# Fitting a minibinder to a Mesotoga maturase domain protein

A tryptophan sits on a helix of our target, with tyrosines beside it and many arginines and lysines farther out. The target is a group II intron maturase-specific domain-containing protein from an unclassified Mesotoga, and the binder is a helical design of 94 residues.

Target sequence: MRQKIRRMRLQTKSYLSIEELSERINPVIRGWINYYGHFRRFEMYTVLSRLNKALVHWVRNKYKKRRGLTKASKWLKALARREPHLFVHWTMGIFYMAG

Starting binder sequence: MSPLEKALENPNDPDLAEDALEDARREYKKKGKKGLDRILEEVKSMDLSDLPEVIVDFIDSTIEAVEETDDPEEKQEGLIAAILLMIFGKAVAQ

This is the structural model for those sequences.
């Protein structure tokens, strides 16, 4: 049981599958869009793009073959093209990756 | 109380949120890197223990990215993102 949040980073949740991670994150993404989408749209999109950067680091932590930033980014971009509904923000075209 | 502290106490007040963002932007404009460092330390000092874990994890990932970059524009963008995530997290926690 997790009783206290201890400044853990999102990318350290590599014990989850990508599907389990999306189930935890998607409600937050929906809430974020509802909260800011009508009066801070630019900032809303910028923050969701930063979420993709954190997801790339999660991929690096999860998969030995993809520890390189470029490989992890390409894999996640390909996943977003193949399964655009896996994360809510991907359906809005927010999947730009650095690298 | 700082603009950020006020916004976190009343997260559904859009004027307080704007005040917090304007304060961070003004610190950067007037003081450059020193202003960014000040805002970063304020952000890191906030008590997030009442926020949902996923939101805190995202805030912490954002703070790490801010600390790792040498680009002051990227630092500013990341600090704005962290502030907005904190305000959102407080609203969700109510």
């Amino acid at each position: 049981m997790r009783q206290k949040i201890r400044r853990m980073r999102l990318q350290t949740k590599s014990y989850l599958s990508i599907e389990e991670l999306s189930e935890r994150i998607n409600p937050v993404i929906r809430g974020w869009i509802n909260y800011y989408g009508h009066f801070r749209r630019f900032e809303m999109y910028t923050v969701l793009s930063r979420l993709n950067k954190a997801l790339v680091h999660w991929v690096r932590n999860k998969y030995k073959k993809r520890r390189g930033l470029t490989k992890a980014s390409k894999w996640l971009k390909a996943l977003a093209r193949r399964e655009p509904h896996l994360f809510v923000h991907w359906t809005m075209g927010i999947f730009y990756m650095a690298g | 109380m700082s603009p950020l502290e006020k916004a976190l106490e009343n997260p559904n007040d859009p004027d307080l949120a704007e005040d917090a963002l304007e304060d961070a932007r003004r610190e950067y404009k007037k003081k450059g890197k020193k202003g960014l460092d000040r805002i970063l330390e304020e952000v890191k000092s906030m008590d997030l223990s009442d926020l949902p874990e996923v939101i805190v994890d995202f805030i912490d990932s954002t703070i790490e990215a801010v600390e790792e970059t040498d680009d002051p524009e990227e630092k500013q963008e990341g600090l704005i993102a962290a502030i907005l995530l904190m305000i959102f997290g407080k609203a969700v926690a109510q």

All structures and outcomes here come from computation, not from experiment.

At the outset, the binder's fourth helix meets target R7 to K13 and rests F58 against target V47, R50 and L51. Its fifth helix covers the tryptophan, W32, and its second helix reaches target R40 and E43. Each step applies changes to the template, meaning the best design so far. Changes always name binder residues.

## The fourth helix and its surroundings

Do P14T and S61D make this binder stickier to the target? No, it is predicted to be far less sticky. Binder S61 hydrogen bonds to target Q11 and the backbone of L10. Aspartate keeps the backbone bond and leans on target R9, but both it and binder E64 lose their bonds to Q11. Binder T14 gains contact with target F39, while binder R25 ends up near the like charge of target R40, so either change may be costly.

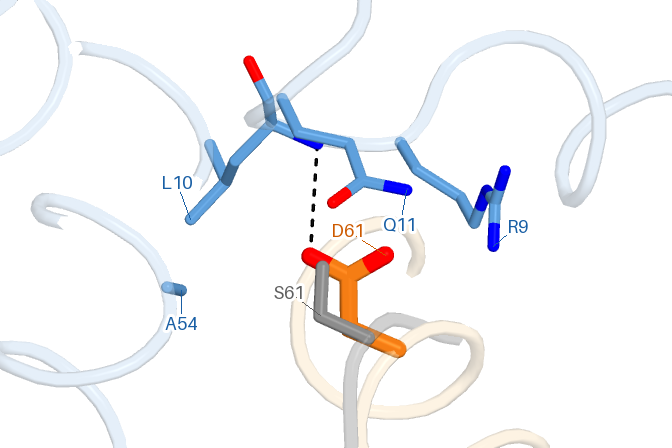
S61D beside target R9, L10, Q11 and A54, with the old side chain gray, the new one orange and the target's residues blue. Each close-up shows one of several predicted models, with close polar atoms joined by dashes; the text follows the consensus of the predictions, so the two can differ.

Does the variant with S61Y and G78Q retain less affinity than the template? Yes, it is predicted to retain far less, and it cannot be placed reliably on the target. Tyrosine may be too large for the serine's niche, and glutamine adds bulk where glycine only grazes target R50.

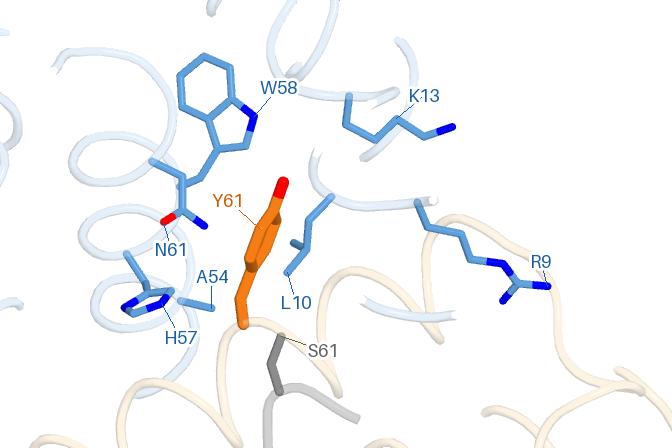
S61Y among target residues including R9, L10, A54 and H57.

Judge the variant with L21M, S61A and L85H: does binding drop? Yes, predicted binding drops steeply, leaving no dependable structure to inspect. Alanine lacks the hydroxyl of binder S61, and histidine brings polar atoms where L85 lies against target W32 and V47. Either could hurt, as could replacing L21 beside target R40.

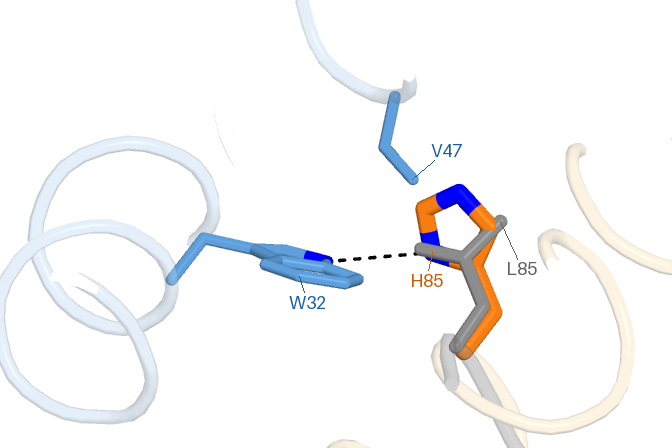
L85H next to target W32 and V47.

Do D57A and I87E make the binder stickier? No, the prediction is much less sticky. Alanine still touches target R9 and L10 but gives up the aspartate's contact with M8 and its salt bridge to K13. Binder position 87 only brushes target Y35 and Y36, before and after. The lost charge pair is a plausible cause, though binder R25 also loses its bridge to target E43.

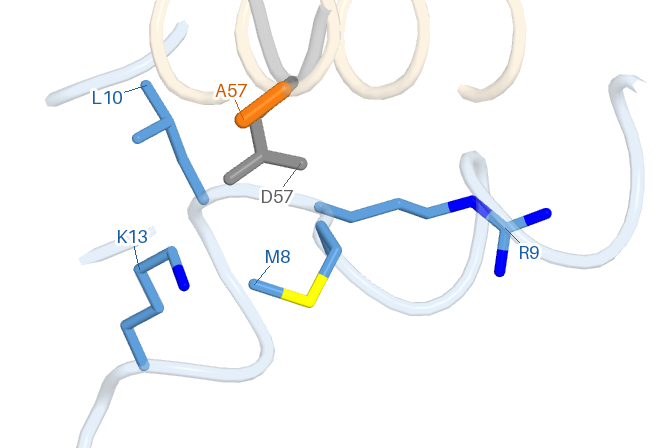
D57A with target M8, R9, L10 and K13.

With K44R and E53R, does the binder retain less affinity? Yes, its computed affinity is far lower, and its position becomes uncertain. Binder K44 has no lasting partner on the target, whereas E53 pairs with target K13. Reversing that charge probably turns attraction into repulsion.

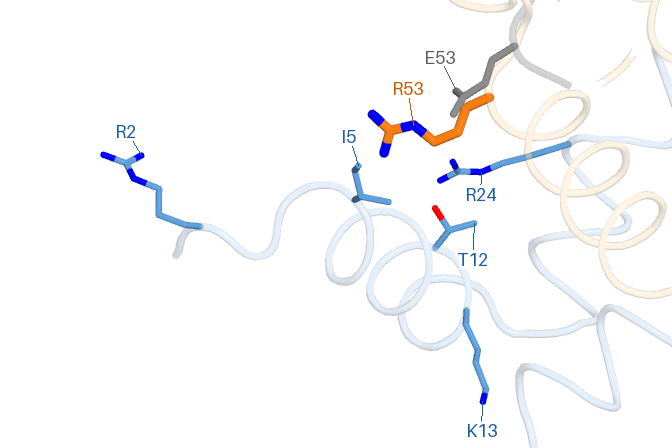
E53R near target R2, I5, T12, K13 and R24.

Consider S61E, I80L and I87K together: does binding drop? Yes, modelled binding falls sharply, and no trustworthy arrangement emerges. The isoleucines hardly reach the target, so suspicion falls on glutamate, which may be too long to copy the serine's hydrogen bonds. The other changes could still matter, for instance by unsettling the binder's fold.

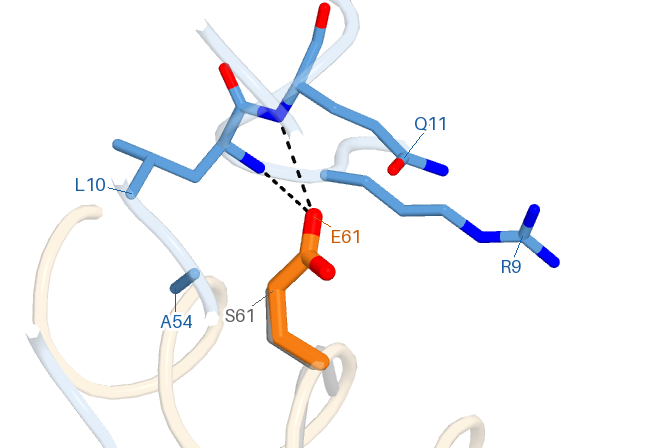
S61E beside target R9, L10, Q11 and A54.

## The rim and the hydrophobic center

Do P11L, L21E and P52V make the binder stickier? No, it is expected to be far less sticky, with no clear way of docking. In the template, the backbone of P11 bonds to target Y35, and L21 rests on target R40. Prolines restrict a backbone, so removing them may loosen the binder's loops, even at P52, which has no stable target contact.

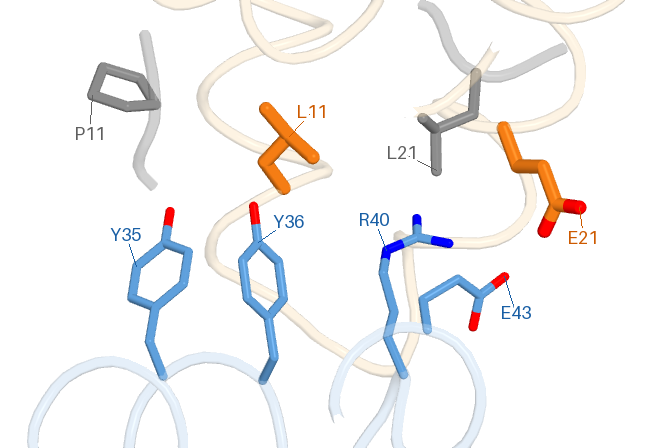
P11L and L21E laid onto the template's pose, with target Y35, Y36, R40 and E43.

Does the variant with L21I, F58D and E74A retain less affinity? Yes, much less by prediction, and its placement is unreliable. Aspartate puts a charge where the F58 ring nestles against target V47, R50 and L51, and burying a charge is usually expensive. Alanine also cannot reproduce the salt bridge from E74 to target R50, and isoleucine reshapes the side chain facing target R40.

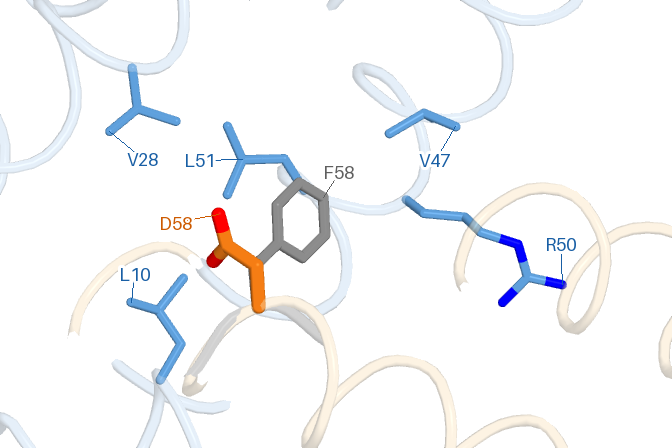
F58D overlaid on the template's pose, with target L10, V28, V47, R50 and L51.

Take P14I with D60P: does binding drop? Yes, computed binding drops a long way, and the complex is too uncertain to read. Proline at 60 removes the acid that pairs with target R7 and may kink the fourth helix, since it has no backbone NH to donate. That seems a likelier cause than replacing P14, which only skims target R40.

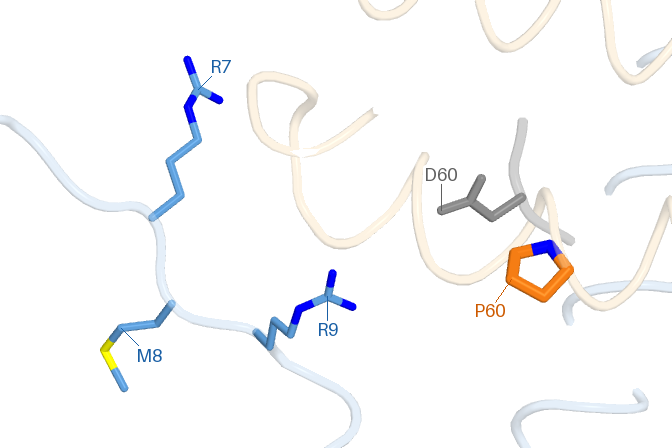
D60P alongside target R7, M8 and R9.

## Around the target's arginines and lysines

Do K44V, L48D and A65D make the binder stickier? Yes, it is predicted to be stickier, and this variant becomes the template. Binder L48 has no lasting target contact, but D48 forms a salt bridge with target K4. Where A65 only grazes target R50, D65 pairs with it and rests against target K53. Position 44 stays out of the interface. Acids facing basic residues are a reasonable explanation, although no single change can take the credit.

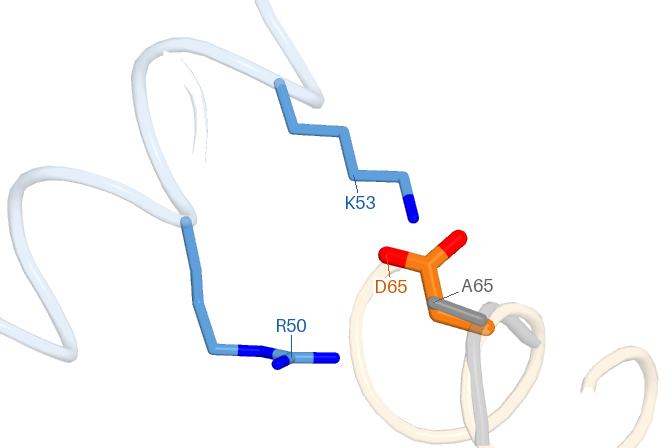
A65D with target R50 and K53.

Does the variant with F58T and E64A retain less affinity than this new template? Yes, it is modelled to retain far less. Threonine keeps contact with target R50 but misses L10, V47 and L51, which the ring reaches. Alanine forfeits the salt bridge from E64 to target R9 and the hydrogen bond to target Q11. The binder shifts, perhaps because it loses nonpolar and polar anchors together.

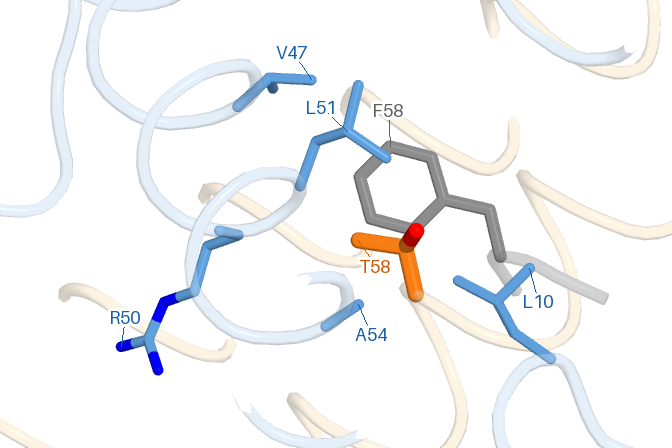
F58T among target L10, V47, R50, L51 and A54.

Judge D48Q, L84V and L85Y together: does binding drop? Yes, predicted binding drops heavily, and no convincing complex forms. In the template, L84 lies against target W32, Y36 and E43, and L85 against W32 and V47. Valine may leave a gap while tyrosine crowds its neighbors, and glutamine lacks the charge that pairs D48 with target K4.

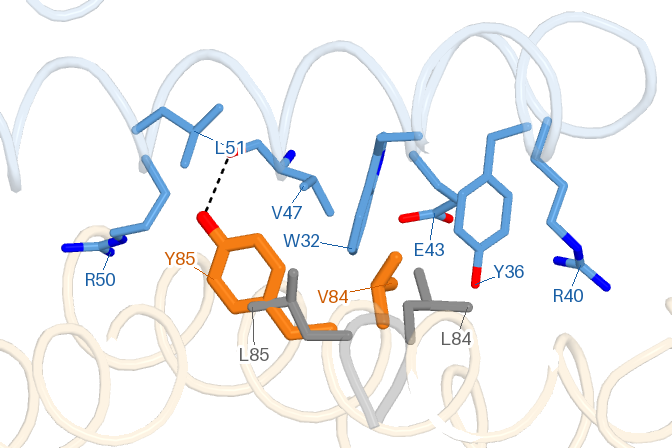
L84V and L85Y with target residues including W32, Y36, E43 and V47.

Do D48R, D57E and E74L make the binder stickier? No, it is computed to be less sticky. The longer E57 keeps the bridge to target K13 and adds one to target R24. However, R48 trades attraction to target K4 for a place near the like charge of target R7, and L74 loses the bridge to target R50. Those costs seem to outweigh any gain.

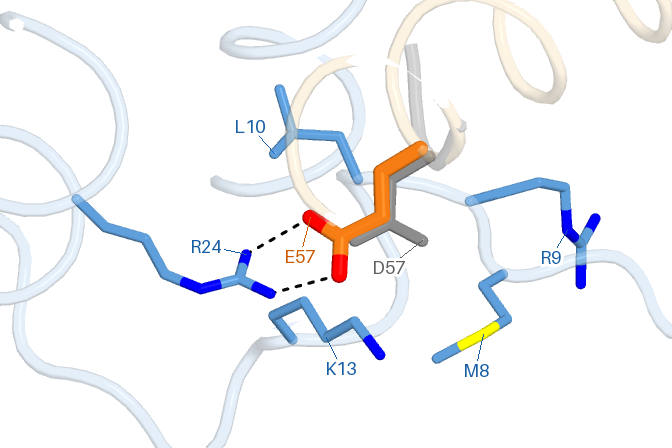
D57E beside target M8, R9, L10, K13 and R24.

With S61D and D65V, does the binder retain less affinity? Yes, its expected affinity is much lower. Aspartate at 61 again keeps the bond to the backbone of target L10 and loses the one to Q11. Valine at 65 gives up the bridge to target R50 and the contact with K53. A new bridge from binder D48 to target R6 apparently cannot compensate.

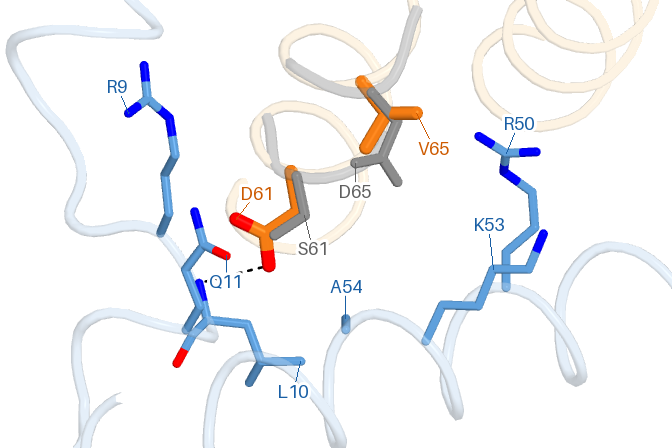
S61D and D65V with target R9, L10, Q11, R50, K53 and A54.

Consider N12L, I55F and S61T: does binding drop? Yes, modelled binding drops greatly, and the binder finds no definite position. Threonine keeps a hydroxyl, but its extra methyl may not fit beside target L10 and Q11. Phenylalanine may equally crowd target V28, where I55 sits, while N12 scarcely meets target Y35. The contacts cannot separate these effects.

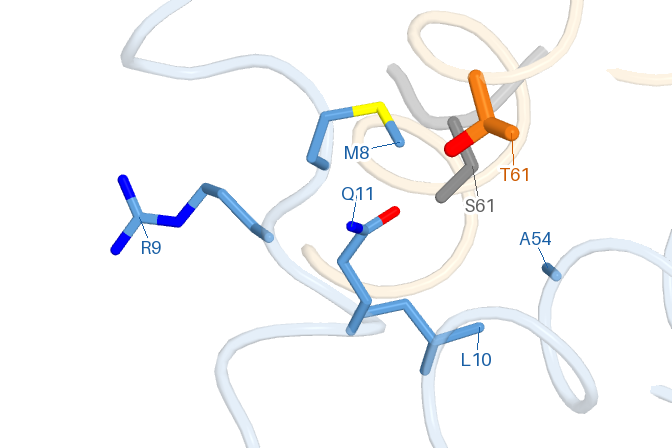
S61T near target M8, R9, L10, Q11 and A54.

Do P14V, E64K and E74R make the binder stickier? No, it is predicted to be far less sticky, and its docking is doubtful. Binder E64 and E74 pair with target R9 and R50 respectively, so making them positive probably sets up repulsion. P14 makes only glancing contact with target F39 and R40.

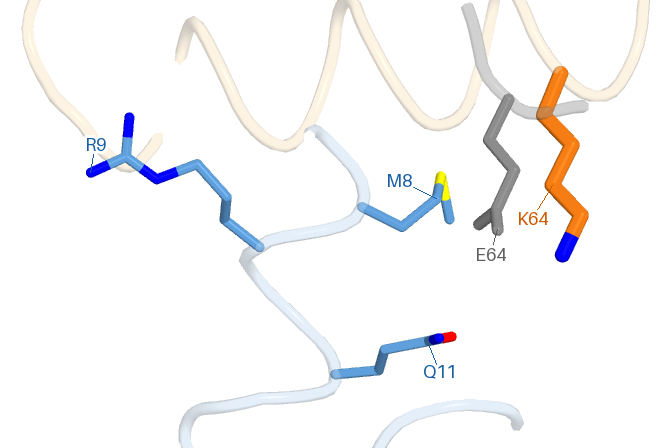
E64K next to target M8, R9 and Q11.

## The aromatic patch from target W32 to F39

Does the variant with A81F and A91M retain less affinity? Yes, it is predicted to retain less. Where A81 hardly reaches the target, F81 presses on its W32, V47, R50, L51 and A54. Yet the binder shifts: position 91 and the P11 backbone let go of target Y35, and binder V54 leaves target V28. The added bulk may gain local contacts at the expense of the wider fit.

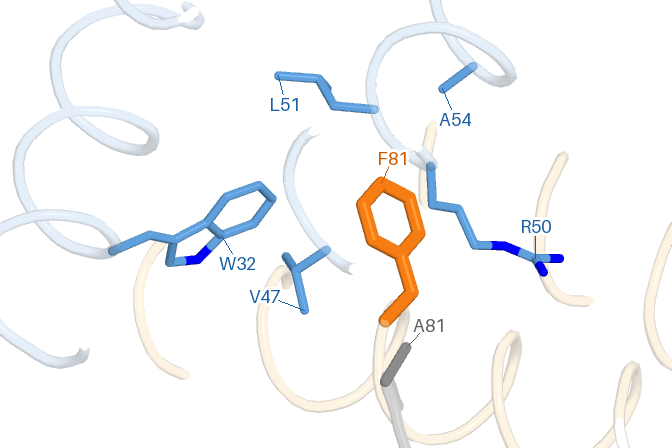
A81F among target W32, V47, R50, L51 and A54.

Judge E18I with L85Y: does binding drop? Yes, computed binding drops severely, with no credible placement on the target. Isoleucine cannot keep the salt bridge from E18 to target R40. Tyrosine again may be too large or too polar for the leucine's place against target W32 and V47, though it is not tested alone.

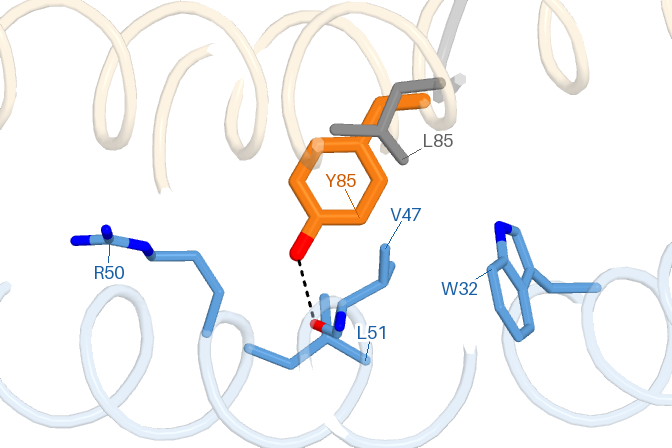
L85Y beside target W32, V47, R50 and L51.

Do P3A and A17M make the binder stickier? Yes, it is modelled as stickier, and both changes join the template. Binder A17 only brushes target R40, whereas methionine lies against target Y36, F39 and R40. Its long, flexible side chain suits aromatic rings and the nonpolar stem of arginine, which probably explains the gain. Position 3 has no stable target contact in either form, but it could help indirectly.

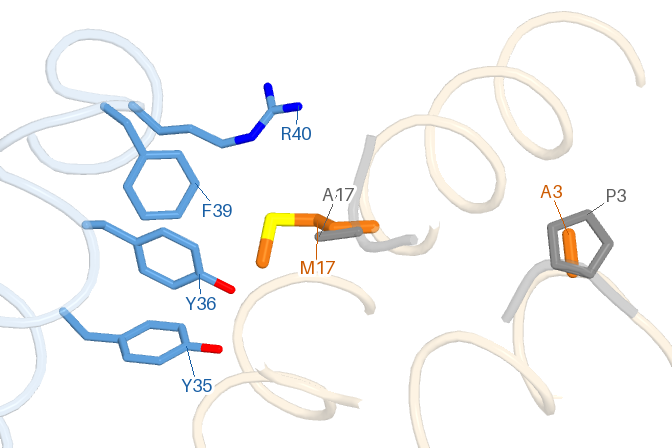
A17M and P3A, shown with target Y35, Y36, F39 and R40.

## What the target wants across the interface

The best design carries P3A, A17M, K44V, L48D and A65D, and it is predicted to bind far better than the start.

Its sequence: MSALEKALENPNDPDLMEDALEDARREYKKKGKKGLDRILEEVVSMDDSDLPEVIVDFIDSTIEDVEETDDPEEKQEGLIAAILLMIFGKAVAQ

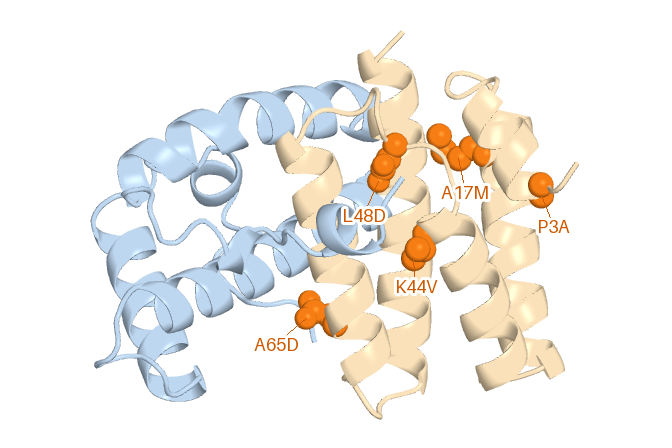
The whole final complex, with the target pale blue, the binder pale orange and the side chains that differ from the start as orange spheres.

The predictions favor a snug hydrophobic center. Binder F58 supplies a ring for target L10, V47 and L51, while binder V54 and I55 cover target V28. Binder L84, L85 and F88 spread over target W32, Y35 and Y36, and a flexible nonpolar side chain at 17 extends the coverage to target F39.

Around that center, they favor acids facing the target's bases: binder E18 toward R40, E53 and D57 toward K13, E64 toward R9, and E77 toward R50. Binder R25 answers the acidic target E43. Aspartates at 48 and 65 accompany a predicted gain, although their salt bridges do not persist in the final model, where D65 still rests on target K53. At binder position 61, the predictions favor serine, which is small and bonds to target Q11 and the L10 backbone. Every variant that replaces it fares far worse.

They disfavor positive charges opposite the basic rim, polar replacements at binder positions 58 and 85, proline within the fourth helix, and added bulk at 81 and 91 together. Because every step combines changes, each preference is an inference from contacts and grouped outcomes.